Reshaping a nanobody against an ERCC4 domain-containing protein

The target, an ERCC4 domain-containing protein from a marine sediment metagenome: MIPDQITVLIDSRERRPLFFPSWIEWHGDRTITSRQTQIITKVSRMESGDYTIEGYDKVCIIETKRSLRELHGNVCTEWPRVAKALKKLSVACKYPYVVWEMSTSELLRPTKHVPDPTLVIDRWMQALTRLDLRLMWVGRHDEPGPRRKLGEQLVRLMLAHIETEEGKNDVPTEAG

The starting nanobody, numbered sequentially rather than by an antibody scheme: EVQLVESGGGLVQAGGSLRLSCVASGITSSLNIAAWYRQPPGNERDWVATIFGDRTPYADSVKGRFTVSRDNAKNTLYLQMNSLEPEDTATYYCWDNTSDIWGQGTLVTVSS

Predicted structure:
Amino acid sequence: MIPDQITVLIDSRERRPLFFPSWIEWHGDRTITSRQTQIITKVSRMESGDYTIEGYDKVCIIETKRSLRELHGNVCTEWPRVAKALKKLSVACKYPYVVWEMSTSELLRPTKHVPDPTLVIDRWMQALTRLDLRLMWVGRHDEPGPRRKLGEQLVRLMLAHIETEEGKNDVPTEAG
Amino acid sequence: EVQLVESGGGLVQAGGSLRLSCVASGITSSLNIAAWYRQPPGNERDWVATIFGDRTPYADSVKGRFTVSRDNAKNTLYLQMNSLEPEDTATYYCWDNTSDIWGQGTLVTVSS
């Protein structure tokens, strides 16, 4: 059962964190009745990733990549460090996610510093696949309202995983 | 109903300073998580700075020149802008996370 209040942990190294609503109406499994869940945010140093729900860091962790420049830099100049961090994420929780916040139209455009963006994309896709990391490609969100809505959707995703995992601690009666 | 009112904009010479204020009125806005954005003439709105509890991340273009602070007793968010440059010319908006609302904006014009 989802608690009336949750705390979203935000990694202290995140330079431009997402926003989150102060509450959501959330529908539990097999009901059309919603309940109000309060959302508290708390900055904390995280071992891996950028976002999780406090007390559930073994269930689901979110890592975000905010720009094309970040994806390019990760592959072109920082790959050994980034690959190690991705491996750490892949074993930190049961359902690790990598969220891409850039548009599809910009992803494959060459730049002065990265004339072959397909190499960068191939390296990312290979790493995500090899490590069984879940990719959410959500597009560009520059305005605070849209960033707040993205934050809400990530909370809903994490709550769904938490509900599913708590149901597995009971007698399993259903698929899904 | 929550309202945000920005003030403190005006005309200033390059190198000068201005302090913008954003006063929240209404029942429970804390401005604990809030942001400053700016919209240069004819351009999209750009992020300037966020107050996020006791952290204040800044856009690279303003880091070191702009400072965000908050006065909880007055329910007011401040943006101290120093070493202003002509490219800082914009309408400045505050945004409150709790209510998901914008203020009306205050115009800052930096002349050379």

All structures and binding effects here are computed rather than measured.

With the starting design as the baseline, glutamate in place of the nanobody's Asn97 sharply lowers predicted affinity. This CDR3 asparagine rests against the target's Phe19 and hydrogen-bonds to the Phe20 backbone and Arg148. The mutant cannot be placed reliably. Glutamate is longer and has no side-chain hydrogen-bond donor, which may outweigh any attraction to the arginine.

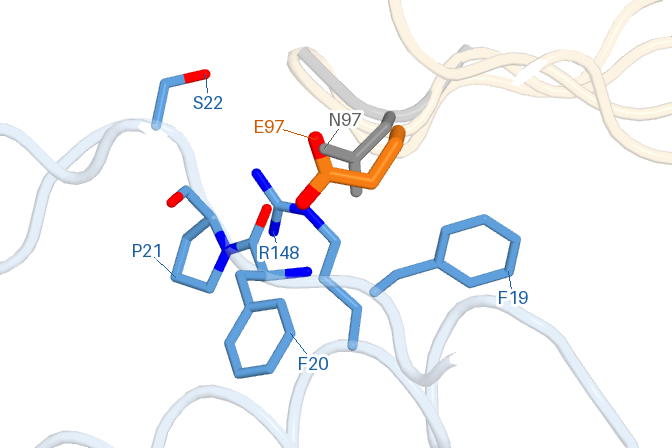
Glutamate in place of Asn97, overlaid on the earlier pose near target Phe19, Phe20 and Arg148, with the old side chain gray, the new one orange and target residues blue. Throughout, dashed lines are the polar contacts of just the one model drawn; only those that persist from model to model count as bonds in the text.

The next candidate has glycine in place of Ala35 and aspartate in place of Asn97. Predicted binding is greatly diminished, and the pose is uncertain. Ala35, in CDR1, only grazes the target's Phe19. Aspartate keeps asparagine's size but loses its donor group, a plausible cause, though the two mutations cannot be separated.

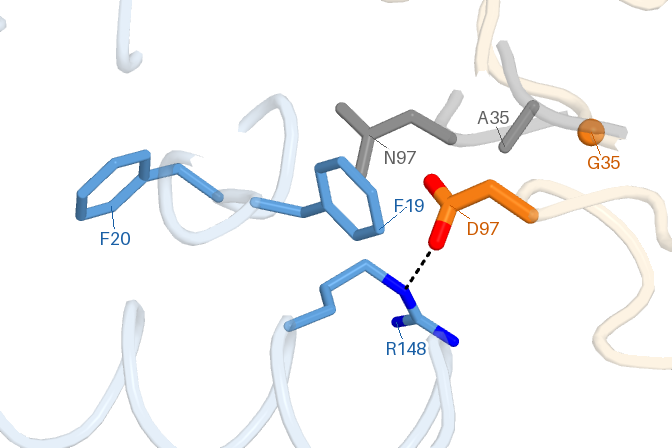
Glycine at 35 and aspartate at 97, with target Phe19, Phe20 and Arg148.

With valine in place of Ile33 in CDR1, predicted affinity increases, and this candidate becomes the current lead. Both residues sit against the target's Phe19. The smaller branched side chain may fit the ring more comfortably, but the contacts do not explain the gain.

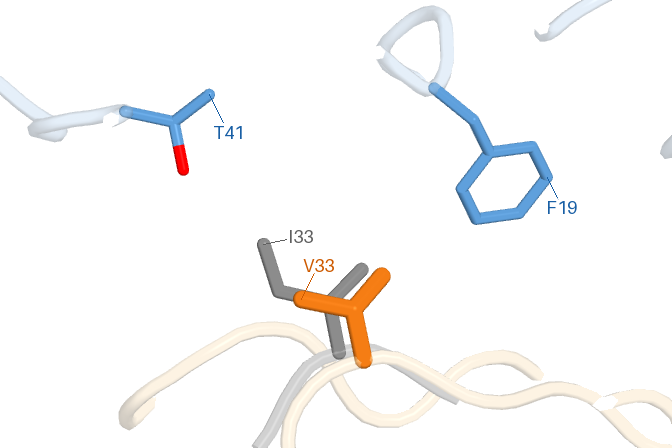
Valine in place of Ile33, with target Phe19 and Thr41.

Lysine in place of Pro57 probably leaves the nanobody binding far less tightly than the current lead. This CDR2 proline only brushes the target's Arg15 and Pro17. The mutant has no dependable pose, and such light contacts offer little explanation.

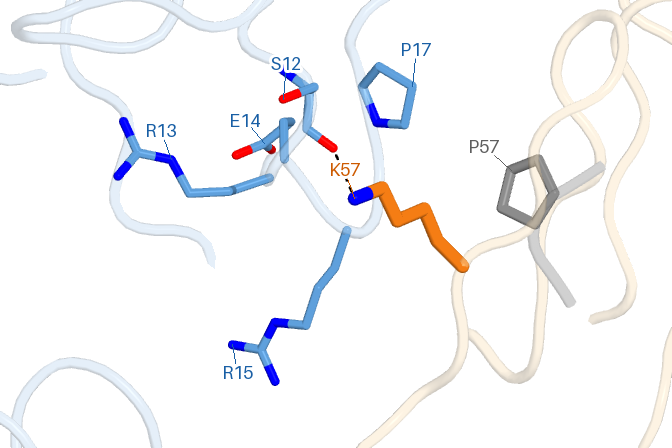
Lysine in place of Pro57, with target Ser12, Glu14, Arg15 and Pro17.

Against the current lead, phenylalanine in place of Asp100 greatly lowers predicted affinity. This CDR3 aspartate forms a salt bridge with the target's Arg148. The ring lies against Arg148 and Gly145, but the bridge is gone, as is a hydrogen bond from the nanobody's Asn97 to Arg148. Its bulk may disturb the neighboring polar contacts.

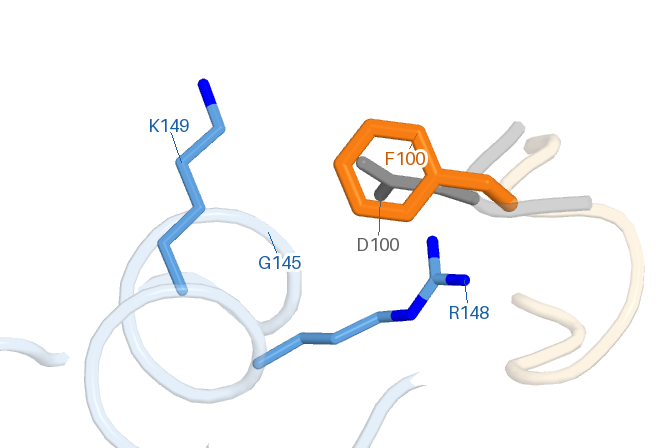
Phenylalanine in place of Asp100, with target Gly145, Arg148 and Lys149.

Here phenylalanine in place of Arg55 is paired with aspartate in place of Thr98. Modelled binding is enhanced, and both join Val33 in the current lead. In CDR2, position 55 gives up a hydrogen bond to the target's Glu14 backbone, keeps touching Val43 and gains Pro17, nonpolar partners that suit a ring. In CDR3, position 98 trades a backbone hydrogen bond to the target's Arg148 for a hydrogen bond to Ser22. Neither mutation can take sole credit, and the gain comes even though Asp100 loses its salt bridge.

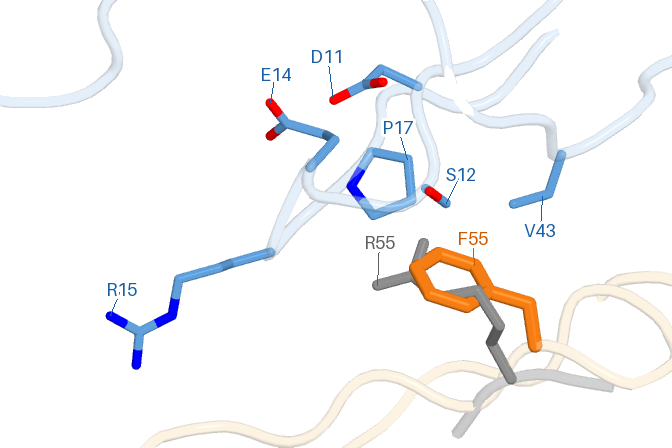
Phenylalanine in place of Arg55, with target Glu14, Pro17 and Val43.

Predicted affinity decreases with glutamine in place of Asn97. Glutamine keeps the Phe19 contact, the hydrogen bond to the target's Phe20 backbone and its own backbone's bond to Arg148, but loses asparagine's additional bond to that arginine. New contacts with Phe20, and between the nanobody's Phe55 and the target's Ser12, do not compensate. The amide seems to need asparagine's shorter reach.

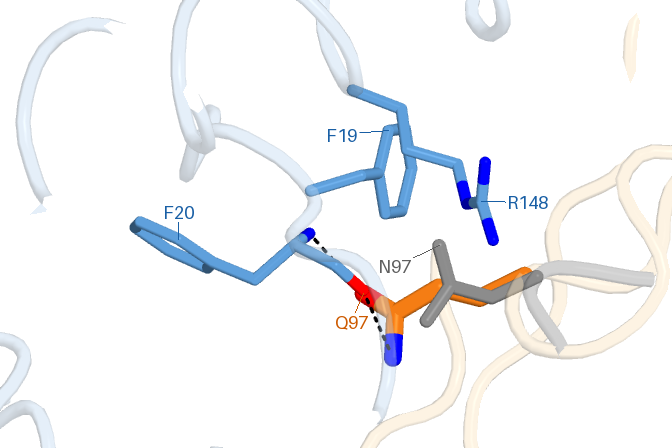
Glutamine in place of Asn97, with target Phe19, Phe20 and Arg148.

Lysine in place of Phe55 probably leaves the nanobody binding about as tightly. It still touches the target's Pro17 and hydrogen-bonds to the backbone at Ser12 and Glu14, but leaves Val43, while the nanobody's Phe52 loses Pro17. Polar gains appear to balance nonpolar losses, and the current lead keeps Phe55.

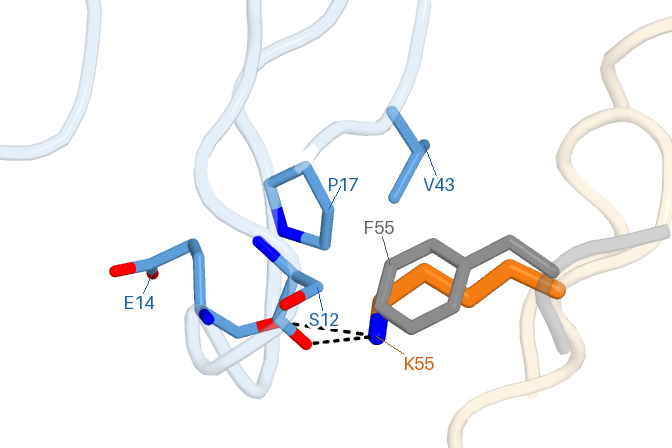
Lysine in place of Phe55, with target Ser12, Glu14, Pro17 and Val43.

Relative to the current lead, leucine in place of Asp98 together with phenylalanine in place of Asp100 sharply lowers predicted affinity. No reliable pose emerges. Leucine's side chain cannot hydrogen-bond to the target's Ser22, but phenylalanine at 100 has already fared badly alone, so leucine's share is unknown.

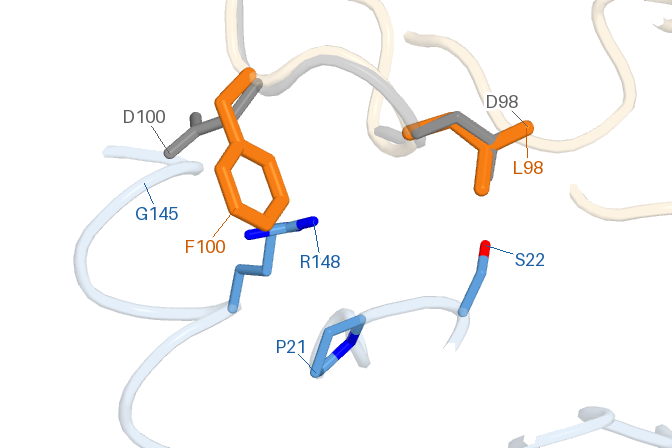
Leucine at 98 and phenylalanine at 100, overlaid on the earlier pose near target Ser22, Gly145 and Arg148.

Next come proline in place of Ala35 and glycine in place of Asp98. Computed binding is greatly diminished. Proline makes fuller contact with the target's Phe19, while glycine loses the Ser22 hydrogen bond and only skims Arg148. Proline might strain the backbone, or glycine might loosen CDR3; the pair does not tell us which.

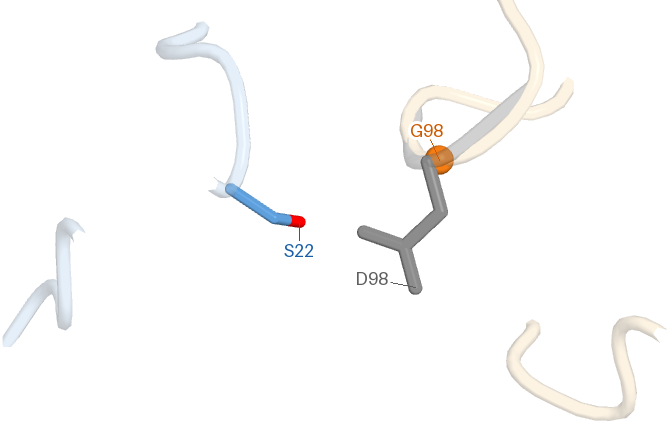
Glycine in place of Asp98, with target Ser22.

Following glutamine in place of Phe55 and tyrosine in place of Asp98, predicted affinity falls steeply. The pose is too uncertain to read new contacts. The mutations remove the ring lying on the target's Pro17 and Val43 and put a bulky one where aspartate meets Ser22. Either could be responsible.

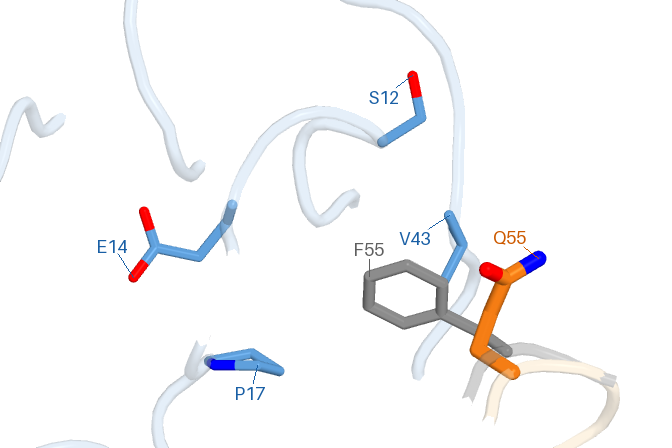
Glutamine in place of Phe55, with target Ser12, Glu14, Pro17 and Val43.

Tyrosine in place of Asn97, with asparagine in place of Asp98, probably leaves the nanobody binding much less tightly. Its placement is again unreliable. Asparagine could in principle still bond to the target's Ser22, whereas tyrosine seems too large for Asn97's links to Phe20 and Arg148. That makes position 97 the likelier cause, without isolating it.

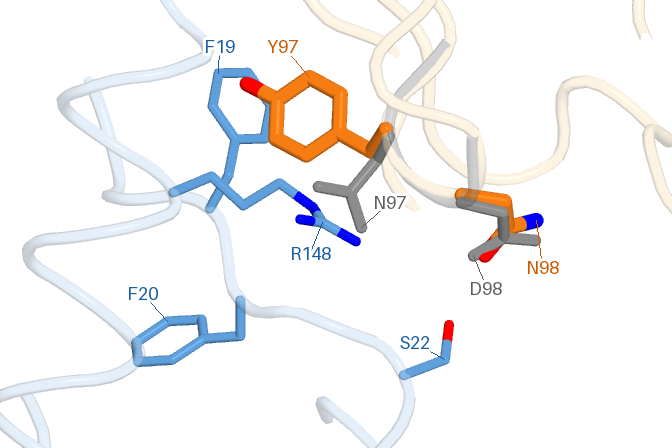
Tyrosine at 97 and asparagine at 98, overlaid on the earlier pose near target Phe19, Phe20, Ser22 and Arg148.

With the current lead as the baseline, valine in place of Trp95 greatly lowers predicted affinity. This CDR3 tryptophan spans the target's loop residue Phe19 and helix residues Pro144 and Arg148. The mutant finds no convincing pose, presumably because valine is too small to bridge those surfaces.

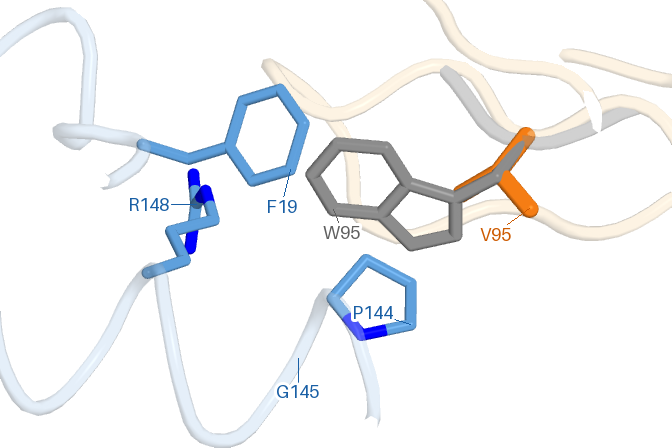
Valine in place of Trp95, overlaid on the earlier pose near target Phe19, Pro144 and Arg148.

Here the mutation is isoleucine in place of Phe52, in CDR2. Predicted binding is enhanced, and the current lead takes it up. Phenylalanine touches the target's Ile10, Pro17, Phe19 and Thr41, while isoleucine settles on Pro17 and Val43. With a smaller footprint doing better, fit seems to matter more than size on this nonpolar patch.

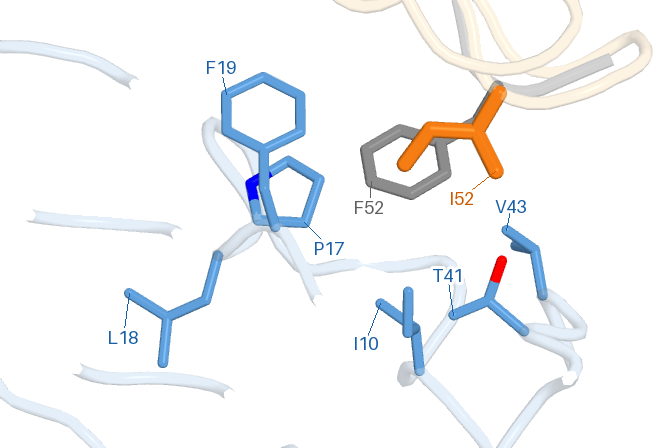
Isoleucine in place of Phe52, with target Ile10, Pro17, Phe19, Thr41 and Val43.

Predicted affinity is roughly maintained with glutamate in place of Asp98. In the current lead, aspartate hydrogen-bonds to the target's Ser22 and, through its own backbone, to Arg148. Glutamate does the same, suggesting room for a longer side chain, but Asp98 stays.

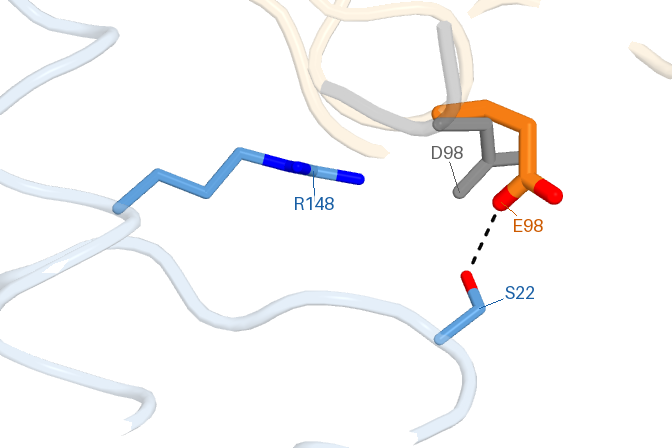
Glutamate in place of Asp98, with target Ser22 and Arg148.

Arginine in place of Pro57 probably leaves the nanobody binding about as tightly, and is not carried forward. It lies along the target's Arg15 and hydrogen-bonds to the Ser12 and Glu14 backbone. The nanobody's Lys63 no longer sits near the like-charged Arg15, but its Phe55 loses Pro17, so the changes may cancel. Lysine's poor showing here, on an earlier lead, therefore seems unlikely to reflect just positive charge or the loss of proline.

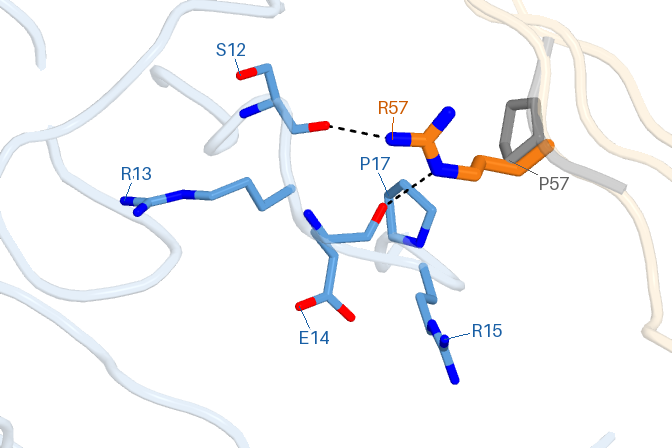
Arginine in place of Pro57, with target Ser12, Glu14, Arg15 and Pro17.

Against the current lead, isoleucine in place of Asp100 keeps predicted affinity near baseline, and is not adopted. Both residues lie against the target's Arg148, although the mutant loses Asp98's backbone bond to it. With the salt bridge already absent, charge seems dispensable here. Phenylalanine's earlier cost may owe more to its shape.

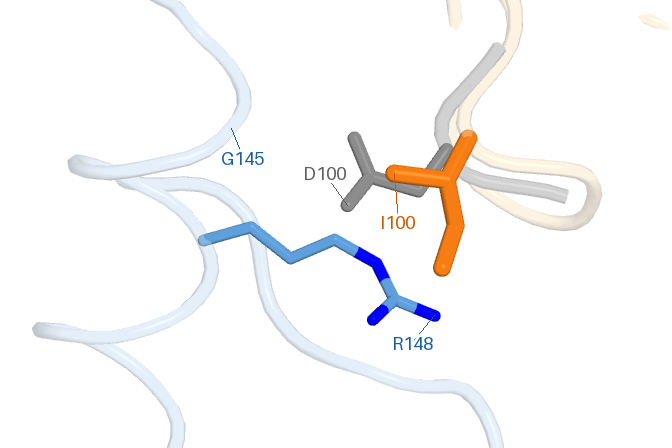
Isoleucine in place of Asp100, with target Gly145 and Arg148.

This candidate has arginine in place of Asp98. Modelled binding is essentially unaffected, so the current lead stands. The hydrogen bond to the target's Ser22 disappears, while the backbone bond to Arg148 remains. Tolerance of a charge reversal suggests that neither the acid nor its Ser22 contact is essential.

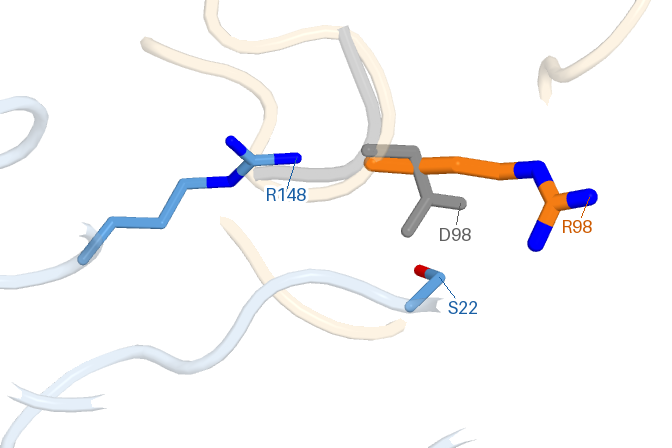
Arginine in place of Asp98, with target Ser22 and Arg148.

The best design overall carries Val33, Ile52, Phe55 and Asp98. It is predicted to bind far better than the start, with a confidently modelled interface.

Its sequence: EVQLVESGGGLVQAGGSLRLSCVASGITSSLNVAAWYRQPPGNERDWVATIIGDFTPYADSVKGRFTVSRDNAKNTLYLQMNSLEPEDTATYYCWDNDSDIWGQGTLVTVSS

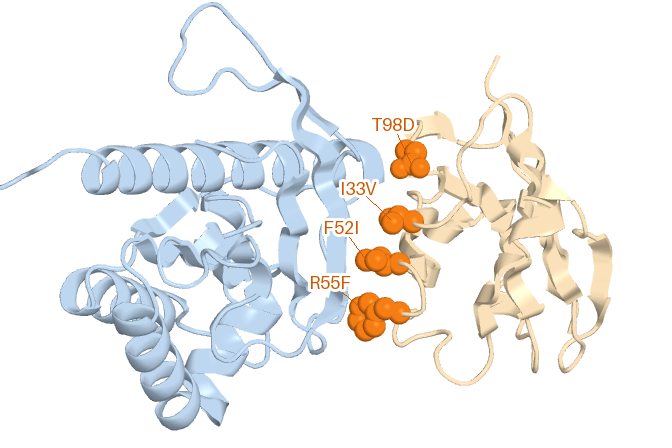
The whole final complex, with the target pale blue, the nanobody pale orange and the side chains that differ from the start as orange spheres.

For this target, the predictions favor a nanobody that covers Phe19 and engages Arg148. Its CDR3 does both, with a large aromatic tryptophan at 95 and a short amide, asparagine, at 97. They also favor compact branched side chains at 33, beside the target's Phe19, and at 52, beside Pro17 and Val43. Phenylalanine at 55 shares that patch, though lysine does about as well with backbone hydrogen bonds. Position 98 accepts either charge, 100 accepts aspartate or isoleucine, and 57 proline or arginine.

The nanobody's framework contributes too, though these positions go untested: Tyr37 and Trp47 meet the target's Arg16, Tyr37 and Trp102 touch Pro144, and Arg45 forms a salt bridge with Glu143. The predictions argue against shrinking Trp95, replacing Asn97, or using phenylalanine at 100 or lysine at 57. Glycine and proline at 35 also deserve caution, although each appears only alongside another mutation.